# Nanobody design against a Lacticaseibacillus PTS EIIA type-2 domain

The target, a PTS EIIA type-2 domain-containing protein from Lacticaseibacillus, has the sequence: MLATYTNLNAISTNQDYSTASTALHAAGTLLERGGFSNPAYTDAILDNYQHNGAYFVIAPGIALPHARPIGVLKSGISILTLKTPLDFGNTANGPADLIVALAATGNNDHLALLSQLVTTLSDRWRYQQLVAAESAAALYQLLE

The starting binder, a 112-residue nanobody, has the sequence: EVQLVESGGGLVQAGGSLRLSCVASGIGSNLEMAAWYRQPPGNERDWVATIIPGFINYADSVKGRFTVSRDNAKNTLYLQMNSLEPEDTATYYCWDLLNFIWGQGTLVTVSS

This is the structural model for those sequences.
Amino acid sequence: MLATYTNLNAISTNQDYSTASTALHAAGTLLERGGFSNPAYTDAILDNYQHNGAYFVIAPGIALPHARPIGVLKSGISILTLKTPLDFGNTANGPADLIVALAATGNNDHLALLSQLVTTLSDRWRYQQLVAAESAAALYQLLE
Amino acid sequence: EVQLVESGGGLVQAGGSLRLSCVASGIGSNLEMAAWYRQPPGNERDWVATIIPGFINYADSVKGRFTVSRDNAKNTLYLQMNSLEPEDTATYYCWDLLNFIWGQGTLVTVSS
């Protein structure tokens, strides 16, 4: 269950950001608050965006930012939902309002975590429930 | 070092087909989580398709015409492109979602 990969400190709901970089910084900071990473990982996520673009917008509404595991302390995710979908520059998938940043300590954990996330989030009903959650606690209960 | 090498590009008439390959090599190489992108001449790199365990997704412009697949034993990603149109002309790149590595690209030219 995804709940085992996150905690209330790593979840923030109904936020607004004016730029993609500030939203990605927030998603990375949530990983730090959750105990999954240190600031070097947040920097790595931002560097990845700057160099590689919006590869992490993998379906409409859904962004999965991640980086090589510099500064990852343990495997887990942060979850950030936005009131207004934000354009990261992926023209095919469009803007995203569900941002799930991934931290993984090794390739096997990375693959397992990403696969479980995509399997869960490809259900449009599940996606809609997550973005509609009004609090971190409500969102966390949806992951159990 | 992880390296990705695409092949299979070339010149083809509209309505034709091509099959692209992307072979990964090196320590830590893994194409279980991968994508195809393309860059039309003078334009940005556009997403084409993503494949990861349990999930395959395509850009609307290629749905029904392109099929992505993977041979895990050969560490190879494929893109079968059917019913090609001149707008499909681009350099095609594979992208390793795990290692954040691009291949060097293979040029596909579709003539009318």

The site on the target combines helical residues, among them N48, N52 and a stretch from N107 to S122, with loops around Y55, H66 and A92. Numbering runs sequentially along each chain rather than by an antibody scheme. All structures and binding outcomes here are computed, not measured. Each design is built on and compared with the baseline, the best design so far. At first that is the starting nanobody, which cannot be placed on the target with confidence.

Design 1. Once I52->V is in the binder's CDR2, predicted affinity is about the same. Valine keeps the branched, hydrophobic character of isoleucine with one carbon fewer. Neither version has a reliable pose, so there are no contacts to compare, and the baseline keeps I52.

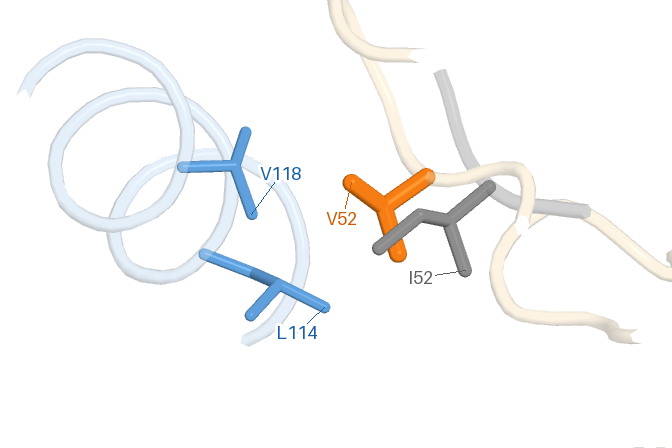
Binder substitution I52->V near target L114 and V118, with the old side chain in gray, the new one in orange and target residues in blue. Throughout, dashed lines are the polar contacts of just the one model drawn; some don't hold up in repeat predictions, and the text doesn't count them.

Design 2. The L98->Y change in CDR3 seems to hurt predicted binding. Tyrosine puts a larger, flat ring and a hydroxyl in place of an aliphatic side chain. With the pose uncertain both before and after, contacts cannot explain the loss. L98 stays.

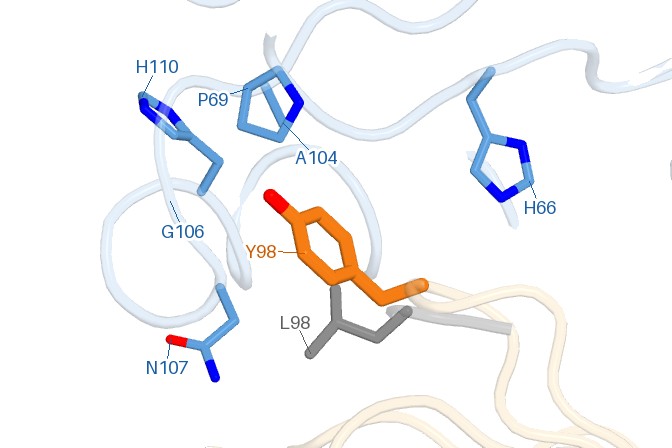
Binder substitution L98->Y, shown with target H66, N107 and H110.

Design 3. In this binder, L97->F in CDR3 boosts predicted binding. The nanobody now settles into a defined pose, with the F97 ring against target Y55 and the backbone of F97 hydrogen-bonded to target H66. Leucine could make the same backbone bond, so the ring is the likely difference: it offers the tyrosine a broad aromatic surface and may hold the loop in register. This design becomes the baseline.

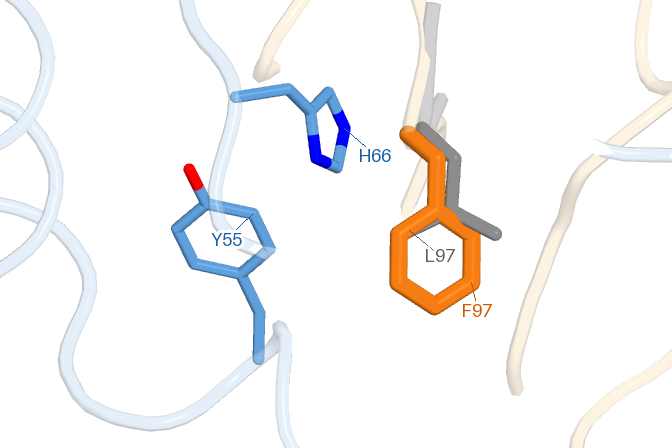
Binder substitution L97->F, shown with target Y55 and H66.

Design 4. The computed verdict on P53->S in CDR2 is that binding worsens. P53 only grazes target S115, yet with serine the pose becomes unreliable. Proline restricts the backbone, so its value here may lie more in shaping the loop than in direct contact. The baseline keeps P53.

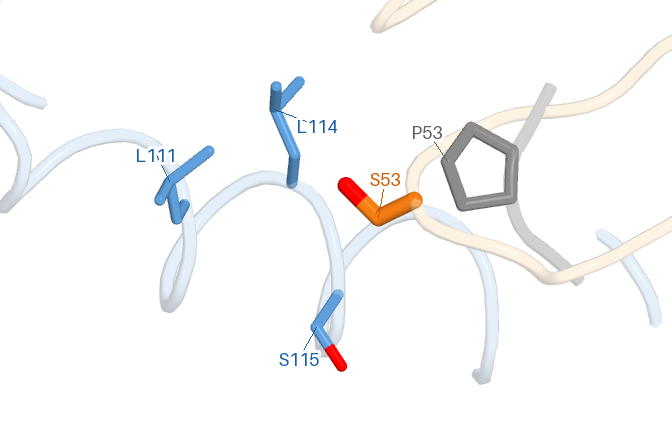
Binder substitution P53->S, shown with target L111, L114 and S115.

Design 5. Owing to M33->W in CDR1, the modelled complex weakens. M33 lies against target L111 and L114, whereas the tryptophan variant has no dependable pose. Both side chains are hydrophobic, which suggests a problem of size: a rigid indole probably cannot fit where flexible methionine does. The substitution is dropped.

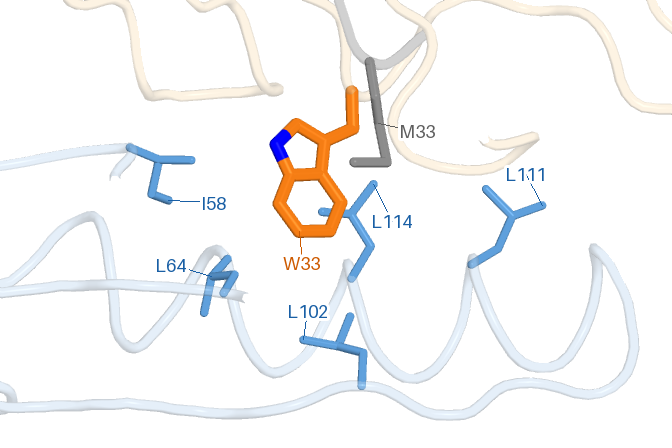
Binder substitution M33->W, shown with target I58, L111 and L114.

Design 6. With F100->E in place in CDR3, predicted binding falls sharply. F100 nestles among target N48, Y55, H66, A67 and R68, and with glutamate the defined pose is lost. A carboxylate might look like a partner for target R68, but any such attraction apparently cannot repay the lost ring packing and the cost of burying a charge. F100 stays.

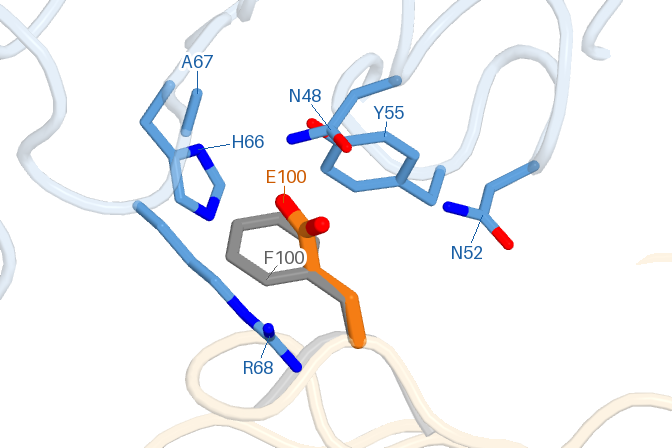
Binder substitution F100->E, with the variant laid onto the earlier design's pose, shown with target N48, Y55, H66, A67 and R68.

Design 7. Once P53->T in CDR2 and F100->H in CDR3 are both in the sequence, affinity is expected to be lower. The light contact of P53 with target S115 and the extensive packing of F100 give way to an uncertain pose. Threonine removes the proline's constraint, and histidine is a smaller, more polar ring than phenylalanine. Either could be responsible, and neither is kept.

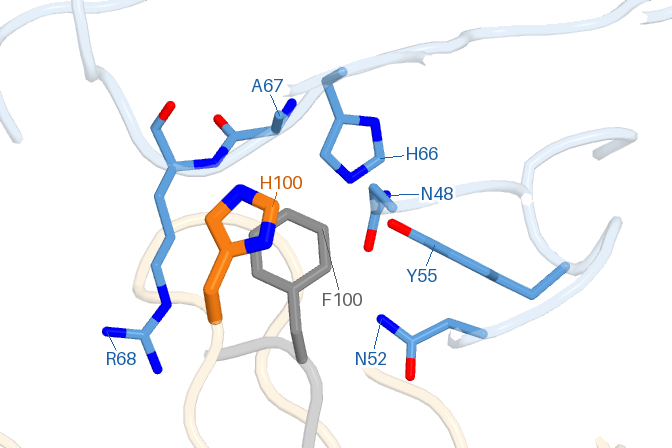
Binder substitution F100->H, shown with target N48, Y55, H66, A67 and R68.

Design 8. The M33->A change in CDR1 seems to help predicted binding greatly. Alanine only brushes target L111 and L114, where methionine packs against them, but other contacts appear: binder I52 meets target S115, and binder F97 reaches target L114. Together with the tryptophan result, this suggests that bulk at binder position 33 holds the nanobody off the helix, and that a small residue lets the neighbouring loops close in. This is the new baseline.

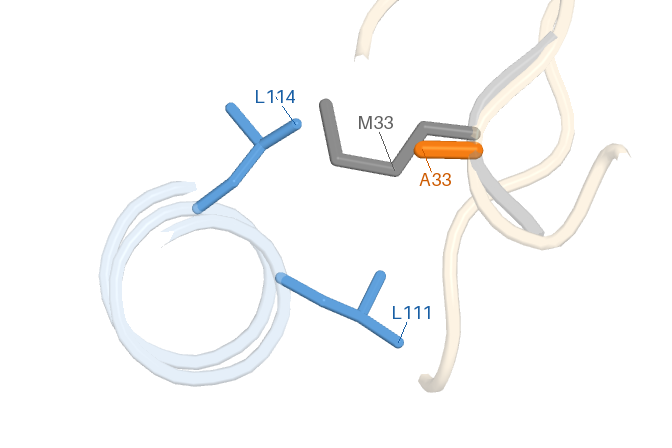
Binder substitution M33->A, shown with target L111 and L114.

Design 9. In this binder, W95->V and N99->Y together, both in CDR3, greatly reduce predicted binding. W95 rests on target N52 and Y55, while valine makes no steady contact. Y99 packs against target R68 and N107 and hydrogen-bonds to the latter, but the backbone bond from N99 to target R68 is gone, as is the packing of binder F100 on that arginine. The new contacts apparently do not cover these losses, although the two substitutions cannot be judged separately. Both are discarded.

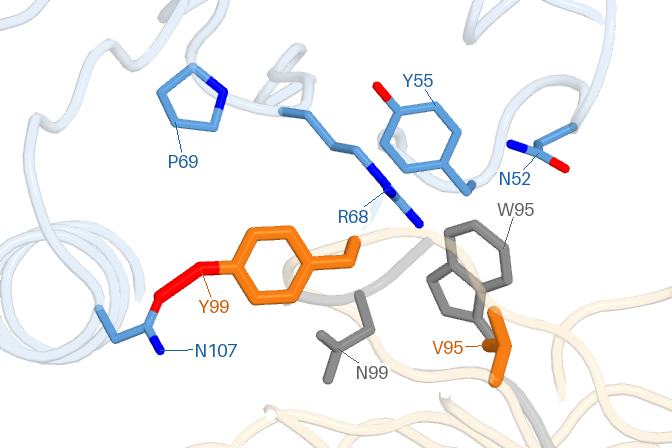
Binder substitutions W95->V and N99->Y, shown with target N52, Y55, R68 and N107.

Design 10. The computed verdict on P53->N in CDR2 is worse binding. In the current baseline, P53 packs against target L111 and its backbone hydrogen-bonds to target S115, whereas asparagine only leans on S115. Binder Y37 and D46 gain hydrogen bonds to the backbone of target Y55 and T91 respectively, but binder I52 leaves target V118 and binder F97 leaves target L114. The nanobody seems to shift, trading hydrophobic contact on the helix for polar contact with the loops. The baseline is unchanged.

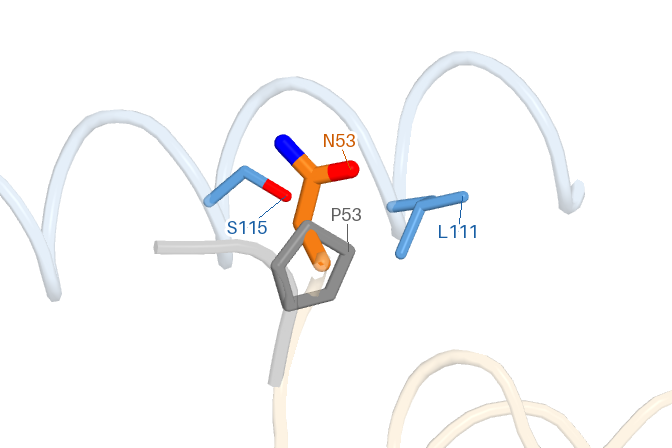
Binder substitution P53->N, shown with target L111 and S115.

Design 11. Owing to I52->Q in CDR2, the modelled complex weakens severely. I52 sits against target L114, S115 and V118, and with glutamine no clear pose remains. A polar amide is probably a poor match for this largely hydrophobic face of the helix. That fits the neutral result with valine, though valine was tried before the binder had a defined pose. I52 stays.

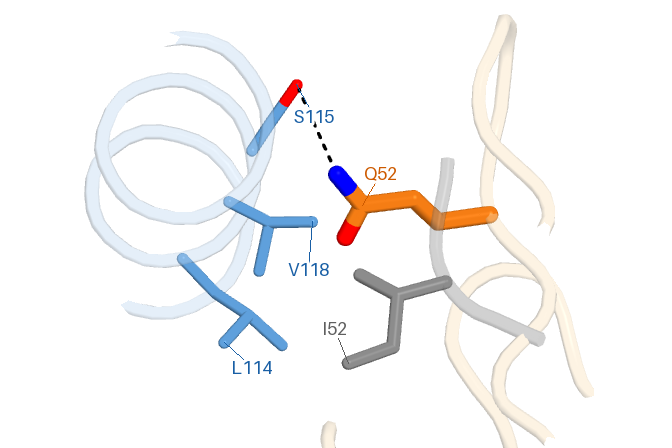
Binder substitution I52->Q, shown with target L114, S115 and V118.

Design 12. With F55->N in place in CDR2, predicted binding falls steeply. Binder F55 covers target V118 and S122. Asparagine still touches V118 and forms hydrogen bonds to target S115 and T119, and binder Y37 gains one to the backbone of target Y55. However, binder I52 comes off target V118, and binder F97 loses both its packing on target I58 and its backbone bond to target H66. The large ring appears to help seat the whole interface in a way these new hydrogen bonds cannot. The substitution is dropped.

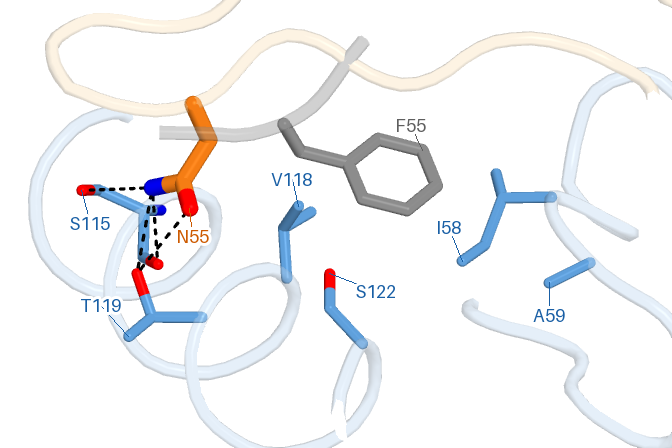
Binder substitution F55->N, shown with target S115, V118, T119 and S122.

Design 13. Once P53->N and F55->W are both in CDR2, predicted affinity is higher. Binder W55 keeps the packing on target V118 and S122 and adds a hydrogen bond to S122, something an indole can donate and a phenyl ring cannot. N53 now packs against target L111 and hydrogen-bonds to target S115, much as proline does, although binder F97 loses touch with target L114. This design differs from design 10 only by the tryptophan, so W55 is what turns a loss into a gain, perhaps by steadying the loop. Whether it would do as well beside proline is untested. Both substitutions enter the baseline.

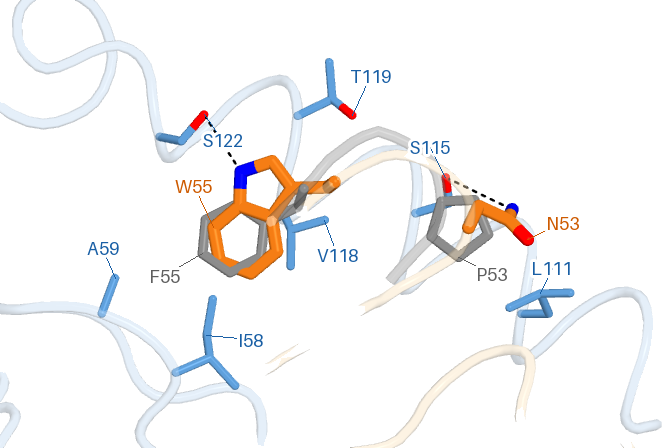
Binder substitutions P53->N and F55->W, shown with target L111, S115, V118 and S122.

Design 14. The N99->G change in CDR3 seems to hurt predicted binding. The backbone hydrogen bond to target R68 survives, and binder W55 and F97 even gain packing on target I58 and L114 respectively, so the contacts do not account for the result. One possibility is that glycine makes the loop more flexible and costlier to order. N99 stays.

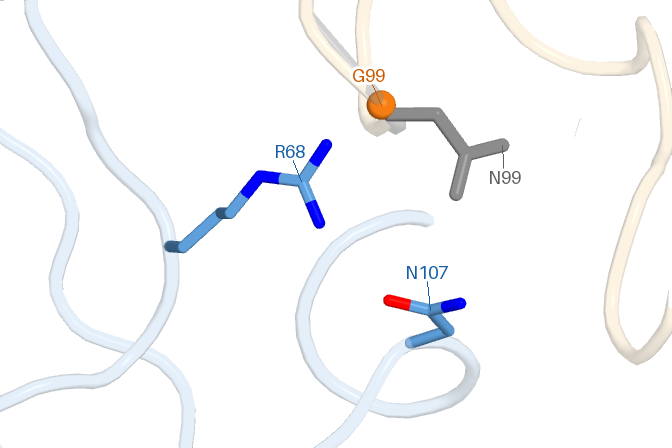
Binder substitution N99->G, shown with target R68 and N107.

Design 15. In this binder, F97->S with F100->L in CDR3 reduces predicted binding by a wide margin. S97 retains the backbone bond to target H66 but gives up the packing on target Y55 and I58. L100 still meets target N48, Y55 and A67, but no longer reaches H66, R68 or H110. Elsewhere, binder Y37 gains contact with target Y55, and binder D46 loses its bond to the backbone of target A92. The damage cannot be divided between the substitutions, but it agrees with earlier signs that both positions favor an aromatic ring. Neither is kept.

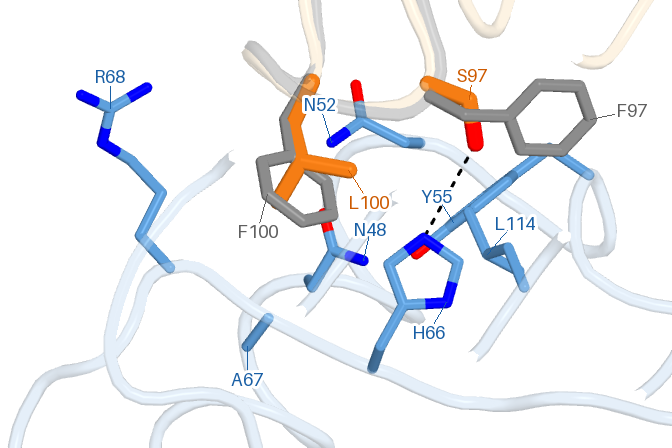
Binder substitutions F97->S and F100->L, shown with target N48, Y55, H66, A67 and R68.

The best design overall is design 13, which carries M33->A, P53->N, F55->W and L97->F. It has a confidently modelled interface and is predicted to bind far better than the start. Its sequence is: EVQLVESGGGLVQAGGSLRLSCVASGIGSNLEAAAWYRQPPGNERDWVATIINGWINYADSVKGRFTVSRDNAKNTLYLQMNSLEPEDTATYYCWDFLNFIWGQGTLVTVSS

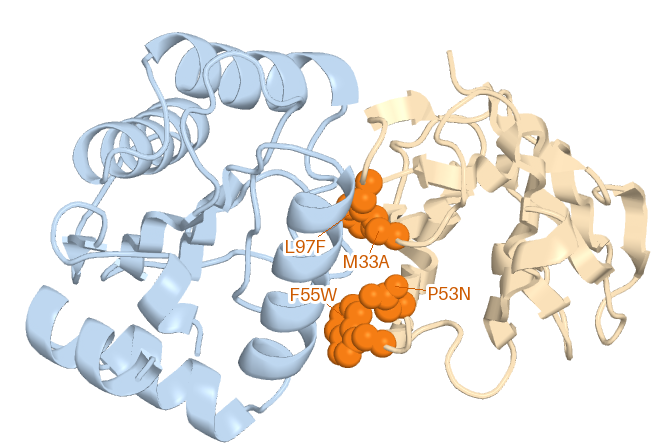
The whole final complex, with the target in pale blue, the binder in pale orange and the side chains that differ from the start as orange spheres.

The predictions favor a binder that brings aromatic rings to the target surface around Y55 and H66. In CDR3, F97 packs against target Y55 and I58, F100 spans the patch from target N48 to R68 and H110, and W95 lies on target N52 and Y55, though W95 was never changed alone. Backbone hydrogen bonds from binder F97 and N99 to target H66 and R68 accompany this packing, while binder L98 rests on target H110 and L111.

Along the target helix from L111 to S122, the predictions favor a branched hydrophobic residue at binder position 52, a large aromatic at 55 and a small side chain at 33. Binder position 53 depends on context: proline does better than serine or asparagine beside F55, while asparagine works in company with W55. Binder E32 and framework residues D46, W47 and W102 complete the interface but were not varied.

The changes to avoid, on these predictions, are bulk at binder position 33, polar amides at 52 or 55, a negative charge at 100, tyrosine at 98, glycine at 99, and removing the rings at 97 and 100 together. Extra hydrogen bonds accompany a predicted gain when the hydrophobic packing is largely preserved, and do not appear to make up for losing it.